Scientist: The target is 8-oxo-dGTP diphosphatase from Bacillaceae: MKKVAAAIIKDRDQLLIAKRHANDPLAGKWEFPGGKLEPGETPEECLVREIREELRIEIEIGSFYDDTVYGSKDQAIHLLFYWAEVMNGEVKPVVHDDVKWITIKELTRFDFAPADIPIVKRLEREYI

The starting nanobody, numbered sequentially along its chain, is: QVQLVESGGGLVQPGGSLRLSCAASGFTFSSNSMTWVRQAPGKGPEWIATIFKAGTTRYDDSTKGRFTISRDNAKNTLYLQMTSLKPEDTALYYCAKGDFIFLNNNRIEYKYRGPGTQVTVSS

Folding the sequences together gives this model.
Amino acid sequence: MKKVAAAIIKDRDQLLIAKRHANDPLAGKWEFPGGKLEPGETPEECLVREIREELRIEIEIGSFYDDTVYGSKDQAIHLLFYWAEVMNGEVKPVVHDDVKWITIKELTRFDFAPADIPIVKRLEREYI
Amino acid sequence: QVQLVESGGGLVQPGGSLRLSCAASGFTFSSNSMTWVRQAPGKGPEWIATIFKAGTTRYDDSTKGRFTISRDNAKNTLYLQMTSLKPEDTALYYCAKGDFIFLNNNRIEYKYRGPGTQVTVSS
């Protein structure tokens, strides 16, 4: 099963969310940014690399938050969600159609990719 | 279990200096970002500075240039060097580790924090 890491990137009281660009049917949905683990890569290494590539910022990975499995059979993926903090830089969306810094209460205003929904609901339950 | 204990506070005159310390135990200190926060009576917590595990630092604008955050990973200790102190710096100062709780749009709470050390700047 493929492993994907995603970062819940915080800056003070805000979280970073990103809008998926034109790829599969999920175009226009919001997500926590991340990517596939490369062979031999830890989730921390993956997230630092992917976020630098996708958003041009340096992050420090914090605690593991939660995981979920999305999809079925041969196409199932294991998503690993980590807290992260911005160390340096201003966000520049390289692959995403848009990015937003939002408060946790604003999560309900956005239409998230199905794979992220379990984590979004947990955040709402624990922090709102 | 995470423990954080601050020291070095006290009464100081305007223009003076203090060095705060935060002794940490119960977690791998060198693998965590560390933060200084202050809280004046009747006000919400105010973030001051964070030092990341790689050594990068970030500061709130109000104290930038006057306060310096540093760490000694060998001693599991976080520091805040404060200079040019003003009466408006009077507050309870505490250190914090990672994971925090959002209470509302204008307030955050740090899950792992110490009890704090009082800094009073008064003539």

Colleague: Every structure and outcome here is computed, and none rests on a binding measurement.

Scientist: What does D99->Y do in the binder's CDR3?

Colleague: Predicted affinity decreases. D99 hydrogen-bonds to target S63, whereas the tyrosine variant has no reliable bound pose. A bulky ring may be a poor replacement for a small acid at this polar spot. The starting design remains the template, on which the next variant is built.

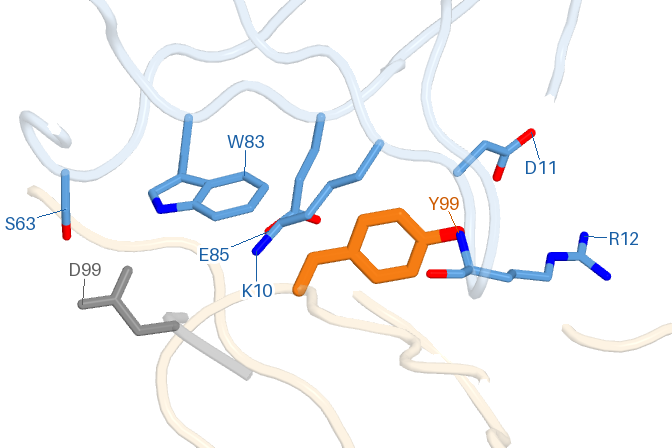
D99->Y near target K10, S63 and E85, with the old side chain gray, the new one orange and target residues blue. The close-ups each come from a single predicted structure, whose polar contacts are dashed; the discussion ignores those that don't recur across predictions.

Scientist: And N104->P/N106->G, further along CDR3?

Colleague: Computed binding goes up sharply, and this becomes the template. N104 has no steady partner and N106 only grazes target D13. Afterwards, P104 brushes target E126 and Y127, and G106 forms a backbone-to-backbone hydrogen bond with Y127. Proline restricts a backbone while glycine permits unusual turns, so together they may fit the loop to the end of this target helix, though neither can take the credit alone.

Other contacts shift too. Binder D99 trades its bond to target S63 for a salt bridge with K10, and approaches the like-charged E85. Binder R58 now rests against target V86 instead of hydrogen-bonding to its backbone, and binder K53 loses its salt bridge to target E44.

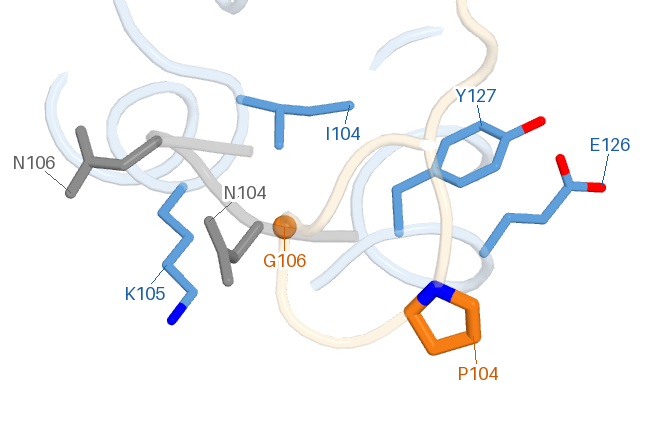
N104->P/N106->G beside target I104, K105, E126 and Y127.

Scientist: What about N105->Y, between those two?

Colleague: That is expected to hurt, so the template keeps N105. Tyrosine preserves the backbone hydrogen bonds to target K105 and Y127, but loses the asparagine side chain's bond to K105. Binder F100 also loses contact with target D13. The compact amide seems better placed to meet the lysine.

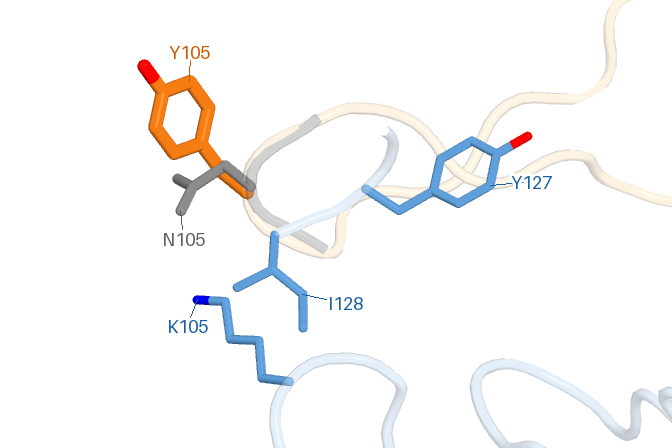
N105->Y with target K105, Y127 and I128.

Scientist: How does T56->R/I108->R fare?

Colleague: Predicted affinity decreases steeply. In the template, T56 in CDR2 lies against target M87, and I108 in CDR3 against target D13. The variant cannot be placed with confidence. Two long, charged side chains may crowd these contacts, even though D13 is acidic, but their effects cannot be separated.

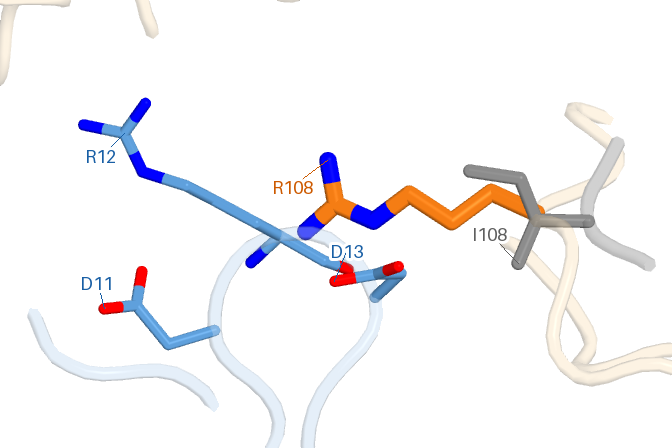
I108->R near target D11, R12 and D13.

Scientist: Suppose CDR3 carries D99->N/F102->V.

Colleague: Computed binding goes down a long way, and no dependable pose emerges. Asparagine removes the charge that pairs with target K10. Valine replaces a ring that reaches target L15, W83, I104 and Y127, as well as K10 and D13, and is probably too short to cover that largely hydrophobic patch. Either substitution, or both, could be responsible.

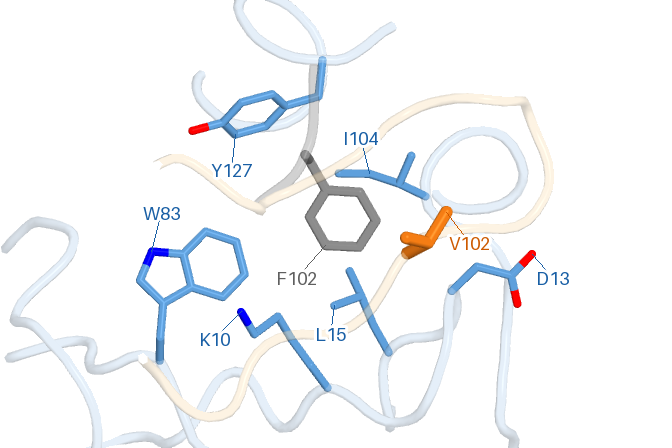
F102->V among target K10, D13, L15, W83, I104 and Y127.

Scientist: What happens with R58->N/G106->E?

Colleague: The pair is expected to hurt badly. R58 in CDR2 forms a salt bridge with target D11 and leans on V86 and M87, while binder G106 bonds to the backbone of target Y127. The variant's placement is uncertain. Asparagine lacks arginine's charge and reach, and glutamate may resist a turn that glycine allows, so both are plausible causes.

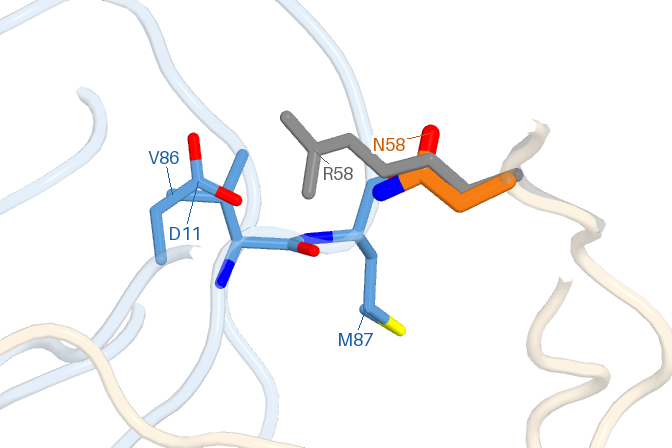
R58->N beside target D11, V86 and M87.

Scientist: And D99->A/P104->G, both in CDR3?

Colleague: There is a large decrease in predicted affinity, with no trustworthy pose. Alanine cannot keep the salt bridge to target K10, and glycine may loosen the loop where proline skims target E126 and Y127. This variant alone cannot apportion the loss.

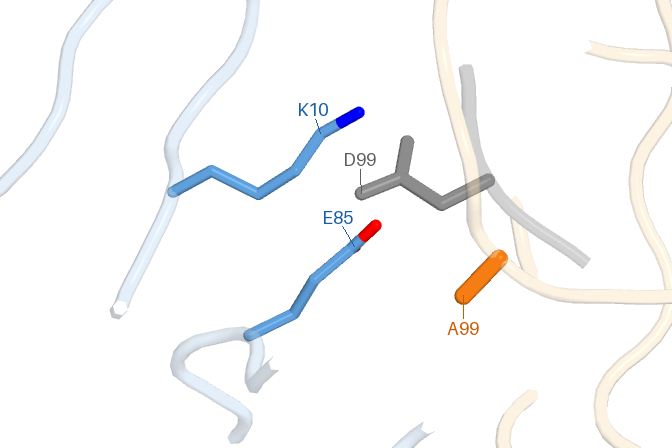
D99->A with target K10 and E85.

Scientist: What does D99->A do by itself?

Colleague: Computed binding again goes down sharply, so a large loss needs no change to the proline. Alanine gives up the attraction to target K10 along with any repulsion from target E85, and the variant finds no convincing pose. The salt bridge apparently outweighs the cost of the neighbouring acid.

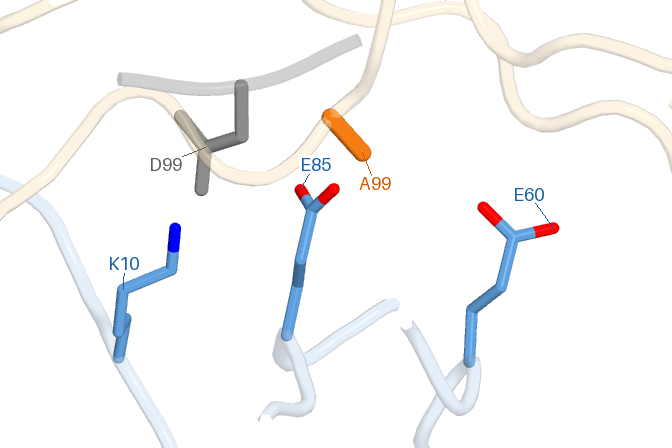
D99->A near target K10, E60 and E85.

Scientist: How about D99->E/I108->N?

Colleague: Predicted affinity decreases greatly. Glutamate keeps the charge that meets target K10 but adds a methylene, while asparagine replaces the hydrophobic side chain resting on target D13. Altered reach or lost packing could matter, but with two substitutions and no reliable pose, the cause stays open.

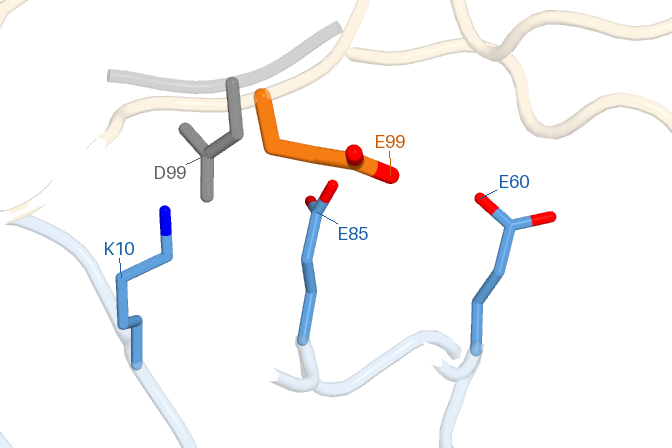
D99->E beside target K10, E60 and E85.

Scientist: Over in CDR2, what comes of A54->N?

Colleague: Predicted affinity increases, and N54 joins P104 and G106 in the template. Alanine has no steady target contact, and asparagine only grazes target M87, which explains little. However, binder S33 in CDR1 gains a hydrogen bond to target E60, so the benefit may come indirectly, from how the loops settle.

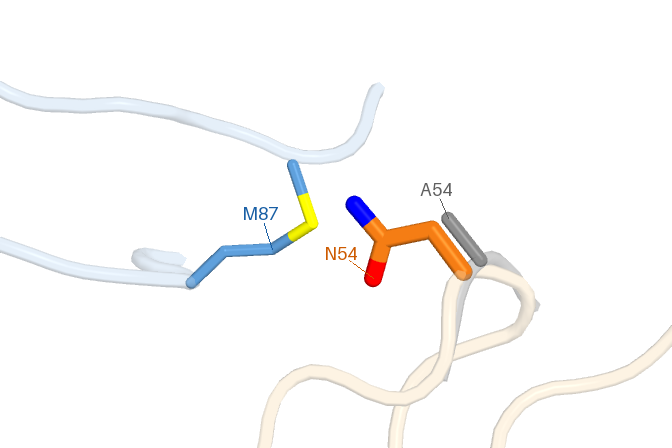
A54->N next to target M87.

Scientist: What is the effect of F52->R/L103->Y?

Colleague: Computed binding goes down heavily. F52 in CDR2 sits against target E60, E85 and M87, while L103 in CDR3 makes only light contact with target Y127. Arginine might seem suited to the two acids, yet the variant has no well-defined pose. It may miss the flat ring against methionine and the glutamates' carbon chains, although the new tyrosine could also interfere.

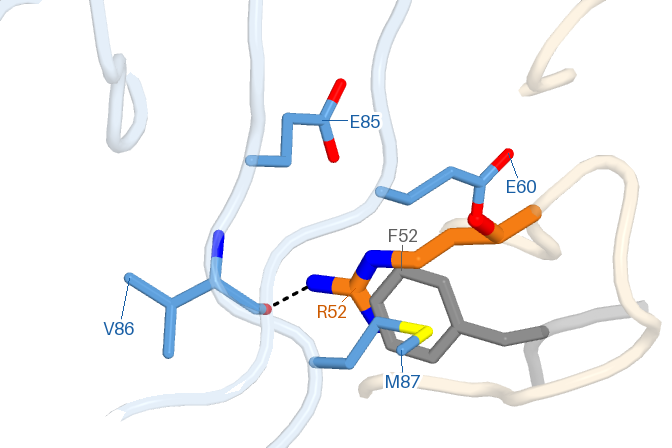
F52->R with target E60, E85, V86 and M87.

Scientist: And N105->L/I108->R in CDR3?

Colleague: This combination is expected to hurt severely. Leucine cannot make asparagine's side-chain hydrogen bond to target K105, and arginine replaces the isoleucine lying on target D13. The new contacts are too uncertain to describe. Both variants containing I108->R fare poorly, but neither isolates it.

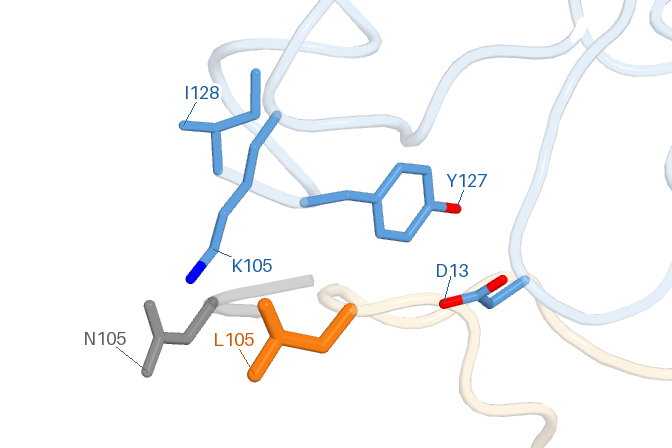
N105->L near target D13, K105, Y127 and I128.

Scientist: What about P104->G alone?

Colleague: Predicted affinity decreases, so proline stays. Either residue touches target E126 and Y127 only lightly, but with glycine, binder F102 loses its contact with target D13. That suggests proline contributes by holding the loop's shape.

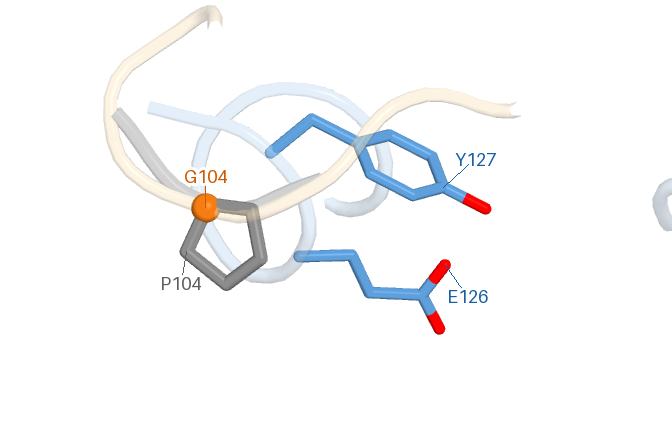
P104->G beside target E126 and Y127.

Scientist: How does F52->Y compare with the template?

Colleague: Computed binding goes down by a wide margin. Tyrosine keeps the contacts with target E60 and M87 but loses E85, and both it and binder R58 gain hydrogen bonds to the backbone of target V86. The contacts do not readily explain so large a loss. Accommodating the hydroxyl may shift the ring or carry a desolvation cost.

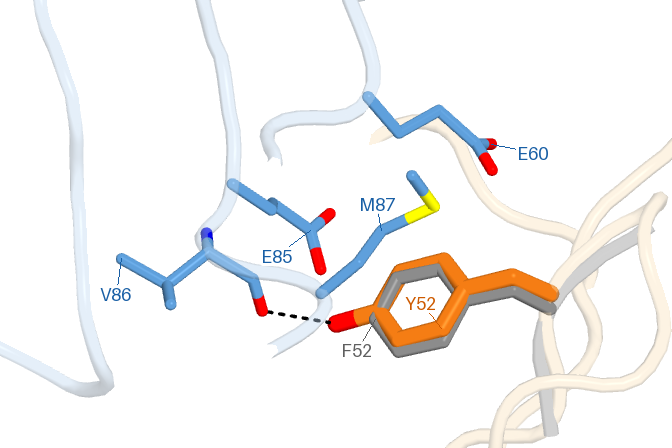
F52->Y among target E60, E85, V86 and M87.

Scientist: And F52->W/D99->E?

Colleague: Predicted affinity decreases sharply, leaving the template unchanged. Tryptophan lies against target E60, V86 and M87 but, like tyrosine, loses E85. Binder E99 retains the salt bridge to target K10 and stays near E85, while binder S33 loses its hydrogen bond to target E60. Both substitutions preserve chemical character while adding size, which hints at a tight fit, though their shares are unknown.

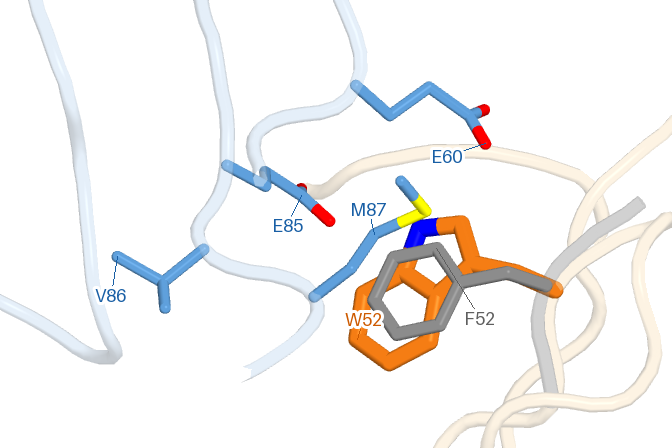
F52->W with target E60, E85, V86 and M87.

Scientist: Which design ranks highest overall?

Colleague: The one carrying A54->N/N104->P/N106->G. Its predicted affinity is far above that of the starting design, and its interface is modelled with moderate confidence. Its sequence is: QVQLVESGGGLVQPGGSLRLSCAASGFTFSSNSMTWVRQAPGKGPEWIATIFKNGTTRYDDSTKGRFTISRDNAKNTLYLQMTSLKPEDTALYYCAKGDFIFLPNGRIEYKYRGPGTQVTVSS

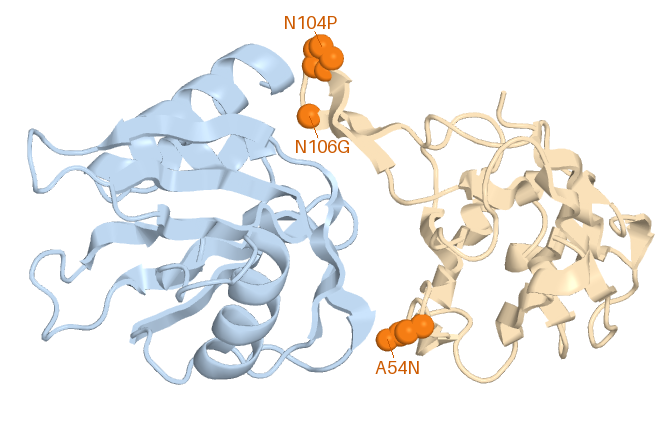
The whole final complex, with the target pale blue, the binder pale orange and the side chains changed by A54->N/N104->P/N106->G as orange spheres.

Scientist: So what does this target want from a binder?

Colleague: The predictions favor phenylalanines on two patches: binder F52 against target E60, E85 and M87, and binder F102 against target L15, W83, I104 and Y127. Around them they favor complementary charges, with binder D99 meeting target K10 and binder R58 meeting target D11. Framework W47 and D60 also engage target R12, although no variant tests them.

In CDR3, they favor a rigid P104, a small amide at N105 for target K105, and G106 bonding to the backbone of target Y127, with binder I108 resting on target D13. In CDR2, they prefer asparagine to alanine at 54. The support for R58, F102, G106 and I108 is less direct, since each changes only alongside another position.

The predictions argue against alanine or tyrosine at 99, glycine at 104, and tyrosine at 52 or 105. Here even an added hydrogen bond can accompany lower computed binding, so they favor preserving side-chain fit and loop shape.